# Tuning a minibinder against a rubrerythrin diiron-binding domain

The target is a bacterial rubrerythrin diiron-binding domain-containing protein: MNIFDFAMQMEKDGEEYYREIARKTKDRGIETIMNMLAEEEVKHYQILLEMKTRTPKVPETKILANVKNIFAEMKERHEEPSPDQPQIEMYKKARELEKKSQDFYEEKSGVVETEEQKEILLKLADEEKRHFHIIENIITFVSRPHTWLENAEFKHLEDY

The starting design is a 63-residue minibinder: SYEEEIERLEAELRILRPELEEVKKEAEETGMIYLKMLARFIEFEIEEAEKELEEVKKKLAAQ

Predicted structure:
Amino acid sequence: MNIFDFAMQMEKDGEEYYREIARKTKDRGIETIMNMLAEEEVKHYQILLEMKTRTPKVPETKILANVKNIFAEMKERHEEPSPDQPQIEMYKKARELEKKSQDFYEEKSGVVETEEQKEILLKLADEEKRHFHIIENIITFVSRPHTWLENAEFKHLEDY
Amino acid sequence: SYEEEIERLEAELRILRPELEEVKKEAEETGMIYLKMLARFIEFEIEEAEKELEEVKKKLAAQ
């Protein structure tokens, strides 16, 4: 399987996995975040499909800004313990898959044929890194006591 | 050396192949999307290692 066909299948499976998490979560903020991540995977799939015939542009995403707002709203609900705490393993698995996707795009950016393809794969790797950090914040949120929520500083959600 | 690279790739495959079979079995039994995705990553890593191994063997034979 070539790298683009593999990546397209992984993005499609990733969308499906995020939709599954969205259906299972008991937190409306997490549900919204998971559906946003699923839409990011749909975007990645379309970019990869277009790369087979031309050089697409990677659209700008507002996911970090939007997720930061959602975390702020989740903090205000003051639920302790989080209703998702028993399901923390599904978030840890999602984090692992995002790391593997980031590593894949970084590695394959070194072996693609054109500089334009390299730039696109590196942008996709950066977006997967952002997704990794969003999930890390969810894990922290579901595993932390009430006092963390009052002092919460969500990490790595600022664009640079 | 090419011989050291062959040993590294063969050691990697000895770990990955049983891991793939275990993950594929569990994925089939449970239907979990996570396990299907993990199996695809392992399968891709095996394919890449096998291609690299064949390339290194050709280089060694050409010495």

The site is a mostly helical surface where the target's hydrophobic Phe6, Met10, Leu97 and Phe104 lie among charged residues such as Asp13, Glu16, Glu96 and Lys108. The binder meets it with its second helix, where all mutations fall unless noted. Each variant is built on, and compared with, the working design, meaning the best so far. All structures and effects on binding are computed estimates, untested by experiment.

## L38P

The binder's Leu38 rests against target Lys100. My guess from the model is that L38P greatly weakens binding. No reliable pose emerges, probably because proline lacks a backbone NH and disrupts the binding helix.

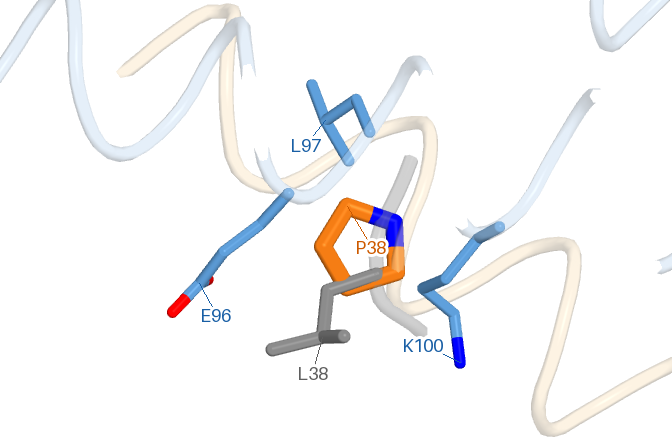
L38P near target Glu96, Leu97 and Lys100, with the old side chain gray, the new one orange and target residues blue. In every panel, a dashed line is a polar contact in that particular model; the text goes by what most predictions agree on, which may be fewer bonds.

## Y34L

Tyr34 lies against target Tyr17, Lys93, Glu96 and Leu97, and hydrogen bonds to Glu96. After Y34L, predicted affinity is much lower. The binder cannot be placed with confidence. Leucine offers neither a broad ring nor a hydroxyl, and both may matter here.

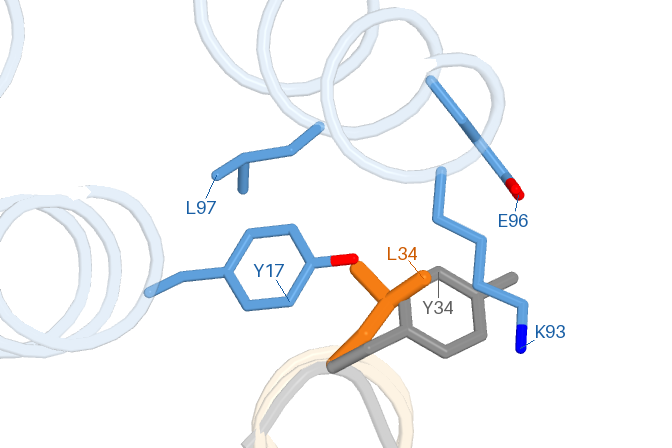
Y34L beside target Tyr17, Lys93, Glu96 and Leu97.

## I33R, F44L, E47D and E48D

Ile33 contacts target Glu16, Tyr17 and Glu20, while Phe44 meets target Phe6, Phe104 and Lys108. Glu47 hydrogen bonds to the target's Met1 backbone, and Glu48 forms a salt bridge with its Lys108. Calculations indicate that these mutations disfavor complex formation.

The binder adopts another pose, with Arg33 pairing with target Asp13 and Glu16 while the other mutated residues disengage. The new salt bridges apparently fail to offset those losses.

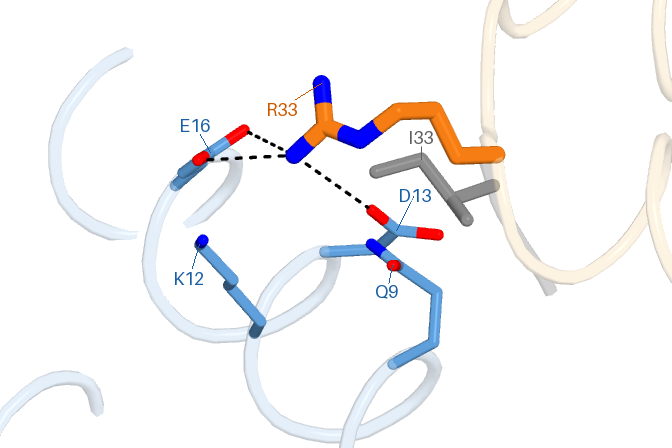
I33R near target Gln9, Lys12, Asp13 and Glu16, with the old binder overlaid on the new pose.

## F44R

Phe44 sits against the target's Phe6, Phe104 and Lys108. In the F44R variant, modeled recognition of the target is poorer. The pose changes and Arg44 finds no lasting partner. A positive charge seems ill suited to a patch of aromatic rings beside a lysine.

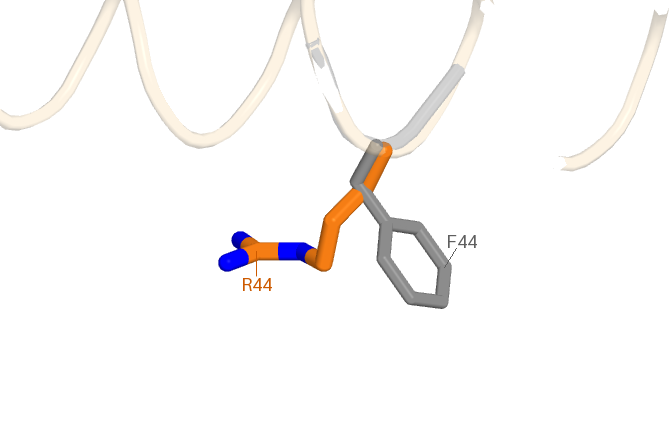
F44R with the old binder overlaid on the new pose and no target residue near enough to draw.

## R40M

Arg40 touches target Gln9 and Met10 and forms a salt bridge with Asp13. The expected effect of R40M on affinity is detrimental. Met40 packs against target Phe6, Gln9 and Met10, and the binder's Lys36 takes over the bridge. Even so, position 40 seems to need its own polar link to Asp13.

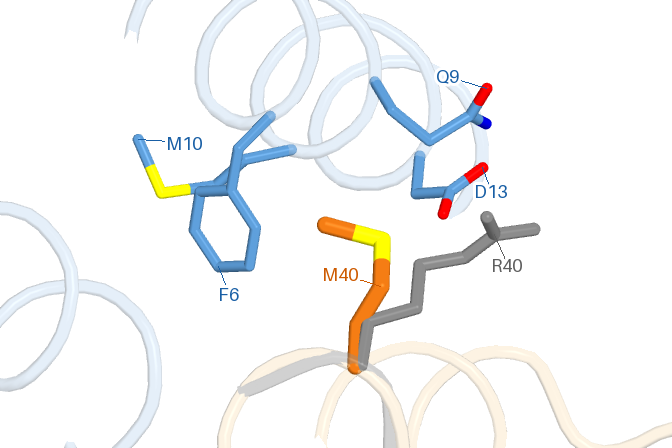
R40M among target Phe6, Gln9, Met10 and Asp13.

## M37L and E48D

Met37 nestles against target Met10, Asp13, Gly14 and Leu97, and Glu48 pairs with target Lys108. The predicted effect on binding is strongly negative. Leu37 loses the Gly14 contact, while Asp48 keeps its bridge but sits near the target's like-charged Glu107. Awkward branching at 37 and repulsion at 48 could both contribute.

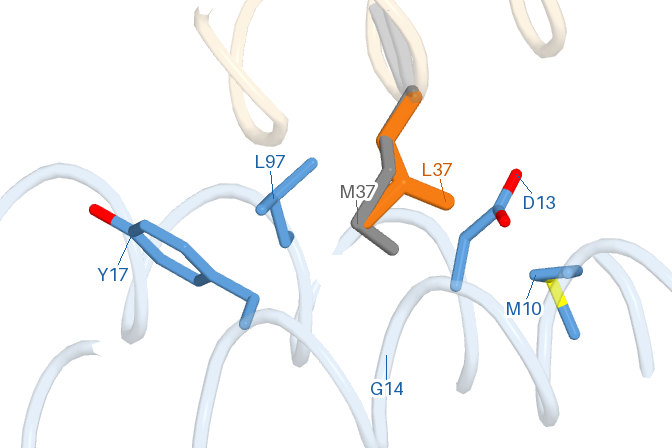
M37L beside target Met10, Asp13, Gly14, Tyr17 and Leu97.

## R40H and E48D

Arg40 and Glu48 form salt bridges with target Asp13 and Lys108, respectively. Going by the model, I expect this pair to weaken binding. His40 holds Asp13 through a hydrogen bond instead, and Asp48 again approaches target Glu107. Either mutation could be responsible.

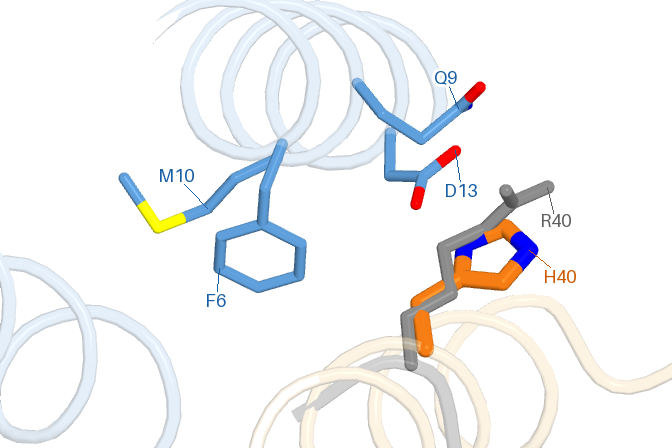
R40H near target Phe6, Gln9, Met10 and Asp13.

## I33R, F41K, F44Y and E47P

Phe41 covers target Phe6, Met10, Leu97 and Lys100. Ile33 lies by the target's Tyr17, Phe44 by its Phe104 and Glu47 by its Met1. After these mutations, computed affinity is far lower, with no dependable pose. A charge in the hydrophobic center and a proline in the helix are both plausible causes.

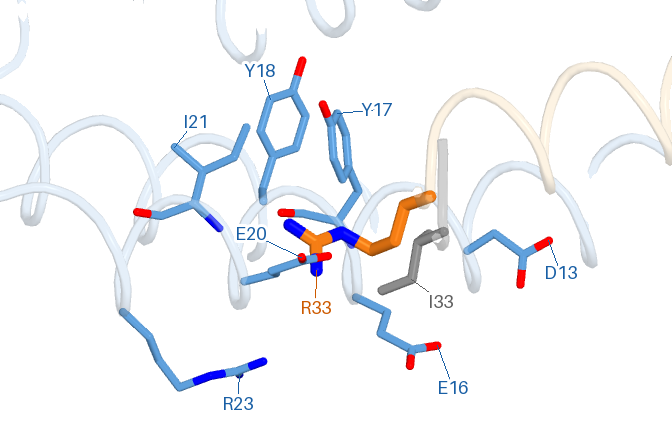
I33R near target Asp13, Glu16, Tyr17 and Glu20, with the variant overlaid on the earlier design's pose.

## L38I

Leu38 leans on target Lys100. Calculations indicate that L38I favors complex formation, and it enters the working design.

Ile38 keeps that contact, while Met37 and Arg40 lose touch with target Met10, and Phe41 with target Leu97. Branching closer to the backbone may seat the helix differently, but the contacts do not explain the gain.

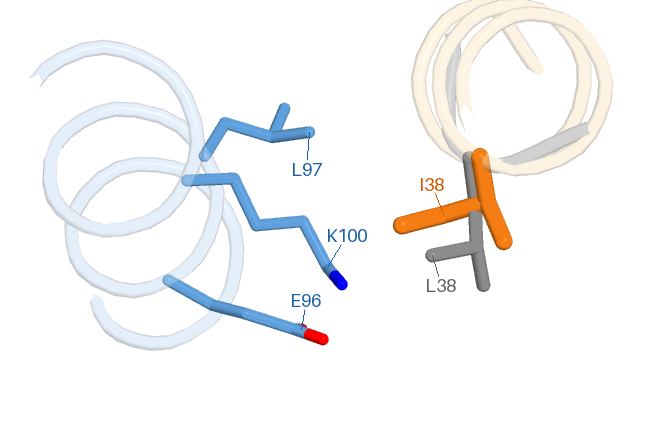
L38I beside target Glu96, Leu97 and Lys100.

## E48D

Glu48 reaches across to target Lys108. With E48D alone, predicted recognition is poorer. The salt bridge survives, but the shorter side chain puts its carboxylate near target Glu107, suggesting a less favorable charge arrangement. This mutation may therefore account for part of the earlier losses.

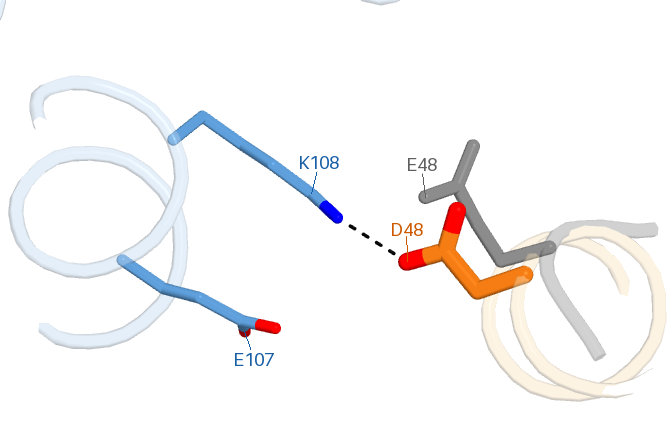
E48D beside target Glu107 and Lys108.

## M32D, I38L, R40H and I42V

Met32, in a binder loop, grazes target Lys93. Ile38 contacts target Lys100, Arg40 engages target Gln9 and Asp13, and Ile42 has no regular target partner. The modeled effect on affinity is detrimental.

His40 hydrogen bonds to Asp13, Leu38 still meets Lys100, and Asp32 and Val42 stay clear of the target. Undoing L38I is a likely contributor, though it is not isolated here.

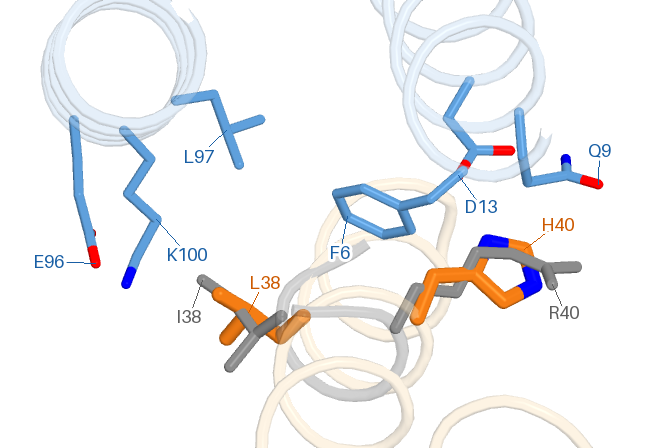
R40H and I38L with target Phe6, Gln9, Asp13, Glu96, Leu97 and Lys100.

## R40I

Arg40 lies along target Gln9 and pairs with Asp13. The computed effect of R40I on binding is strongly negative. Ile40 contacts target Phe6 and Gln9 but offers Asp13 nothing. As with methionine, hydrophobic packing appears a poor substitute for the polar bond.

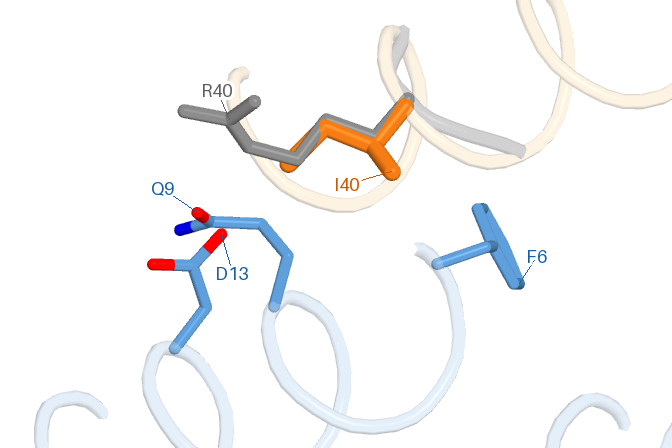
R40I near target Phe6, Gln9 and Asp13.

## M37N and K51R

Met37 contacts target Asp13, Gly14 and Leu97, while Lys51 has no consistent target contact. My reading of the prediction is that these mutations weaken binding. Asn37 loses Gly14, and Arg51 only brushes target Met1. A polar amide beside Leu97 may be costly, though the two effects cannot be separated.

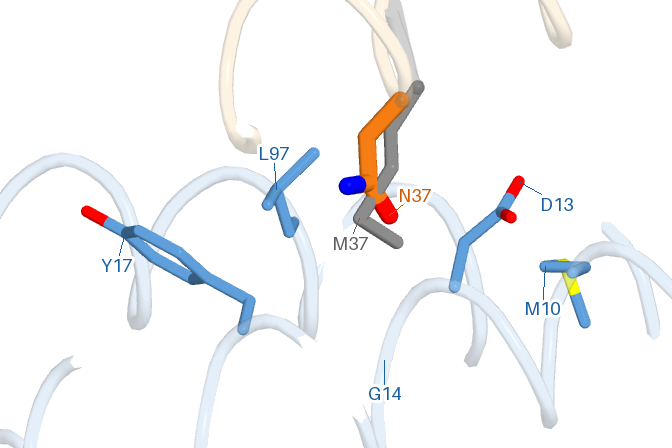
M37N among target Met10, Asp13, Gly14, Tyr17 and Leu97.

## K36Q, M37F, R40L and F41Y

Lys36 has no stable target partner. Met37 sits by target Gly14 and Leu97, Arg40 pairs with target Asp13, and Phe41 covers target Phe6, Met10 and Lys100. After these mutations, expected affinity is much lower. The model finds no trustworthy pose, perhaps because larger side chains crowd the center while Asp13 loses its partner.

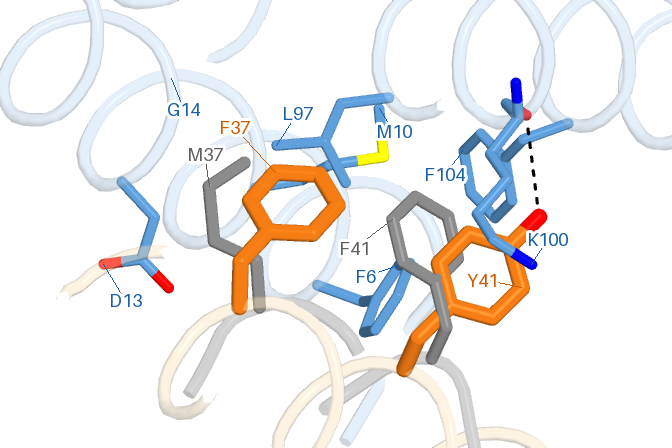
F41Y and M37F near target Phe6, Met10, Asp13, Gly14, Leu97, Lys100 and Phe104.

## M37A and I46V

Met37 fits against target Asp13, Gly14 and Leu97, whereas Ile46 makes no sustained target contact. Calculations indicate that this pair favors complex formation, so both join the working design.

Ala37 still touches Asp13 and Leu97, Arg40 gains a hydrogen bond to target Gln9, and Val46 stays off the interface. A small nonpolar residue at 37 may let the helix settle better, although I46V could contribute indirectly.

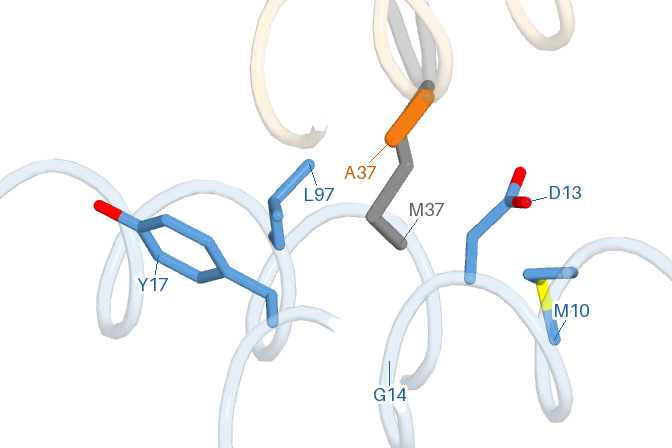
M37A beside target Met10, Asp13, Gly14, Tyr17 and Leu97.

## R40S and E47L

Arg40 now contacts target Phe6, hydrogen bonds to Gln9 and pairs with Asp13. Glu47 lightly touches target Met1. In this variant, modeled recognition is poorer. Ser40 scarcely reaches Phe6 or Asp13, and Leu47 loses contact. Serine is polar but probably too short for the job.

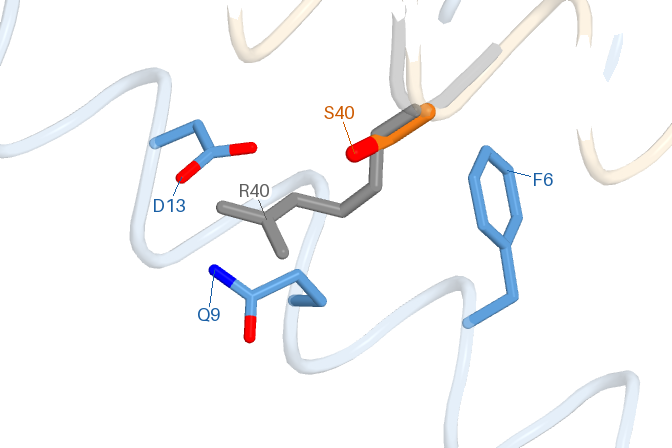
R40S near target Phe6, Gln9 and Asp13.

## M32D, I33L, R40H and K58R

The loop's Met32 skims target Lys93, and Ile33 contacts target Glu16, Tyr17 and Glu20. Arg40 engages target Phe6, Gln9 and Asp13, while Lys58 is off the interface. The predicted effect on affinity is beneficial, and all four mutations pass into the working design.

Leu33 keeps the same partners, and His40 packs against Gln9 and Asp13 and hydrogen bonds to the latter. Asp32 and Arg58 make no lasting contact. R40H, previously seen in weaker variants, is thus acceptable in this setting, but no single mutation can be credited.

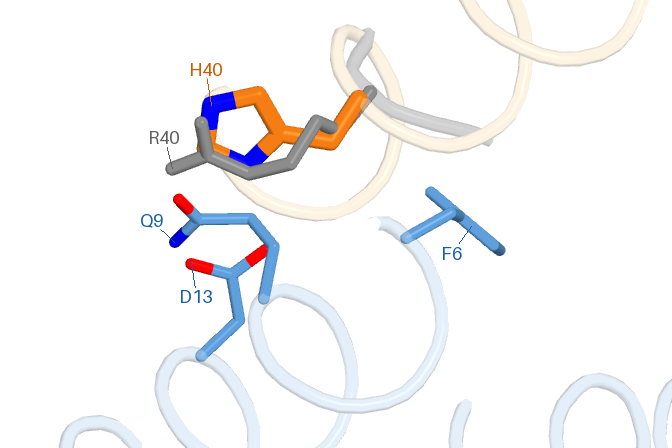
R40H beside target Phe6, Gln9 and Asp13.

## E22R and E48D

Glu22, on the binder's first helix, has no steady partner on the target, and Glu48 just reaches target Met1 and Lys108. The computed effect on binding is negative. Arg22 stays unengaged, Asp48 only grazes Lys108, and His40 no longer packs against target Asp13. The result agrees with E48D alone, though E22R may share the cost.

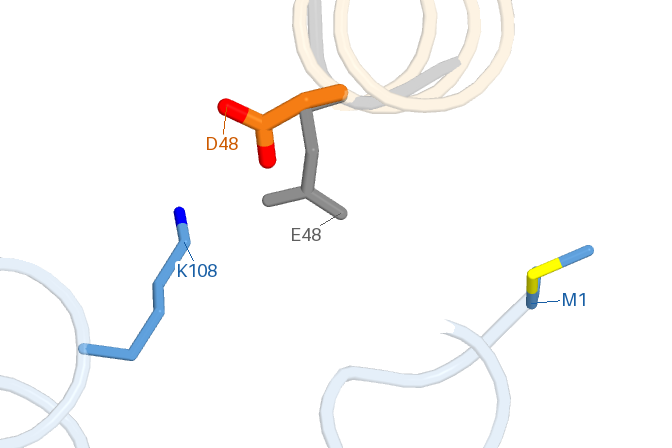
E48D near target Met1 and Lys108.

## I38L and E48D

Ile38 rests on target Lys100, and Glu48 brushes target Met1 and Lys108. From the model, I expect these mutations to weaken binding. Leu38 makes only glancing contact with Lys100, although Asp48 forms a salt bridge with Lys108. Each mutation was disfavored in its single-residue comparison, so both may contribute.

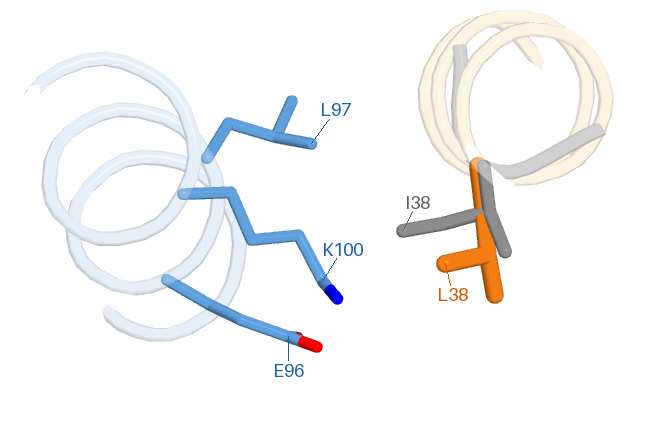
I38L beside target Glu96, Leu97 and Lys100.

## The resulting design

The best design overall carries M32D, I33L, M37A, L38I, R40H, I46V and K58R: SYEEEIERLEAELRILRPELEEVKKEAEETGDLYLKAIAHFIEFEVEEAEKELEEVKRKLAAQ

It is predicted to bind far better than the starting design, with a confidently modeled interface.

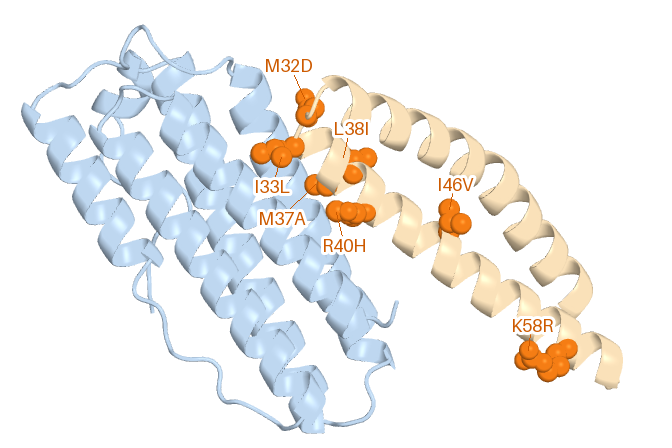
The whole final complex, with the target pale blue, the binder pale orange and side chains that differ from the start as orange spheres.

## What this target wants from a binder

The predictions favor an unbroken helix with aromatic anchors: Tyr34 against target Tyr17 and Leu97, bonded to Glu96; Phe41 over target Phe6 and Met10; and Phe44 against target Phe6 and Phe104. Single mutations support Tyr34 and Phe44, while Phe41 was changed only in combination.

Around these, they favor an aliphatic residue at 33 by target Tyr17, isoleucine at 38 against target Lys100 and, more tentatively, alanine at 37. Position 40 does best with a hydrogen-bond donor that reaches target Asp13, such as arginine or histidine. At the edges, Lys36 pairs with target Glu16, Glu47 bonds to the target's Met1 backbone, and glutamate is preferred at 48.

The models argue against proline in the binding helix, charges replacing the aromatic anchors, bulky or polar substitutions at 37, hydrophobic or very short side chains at 40, and aspartate at 48.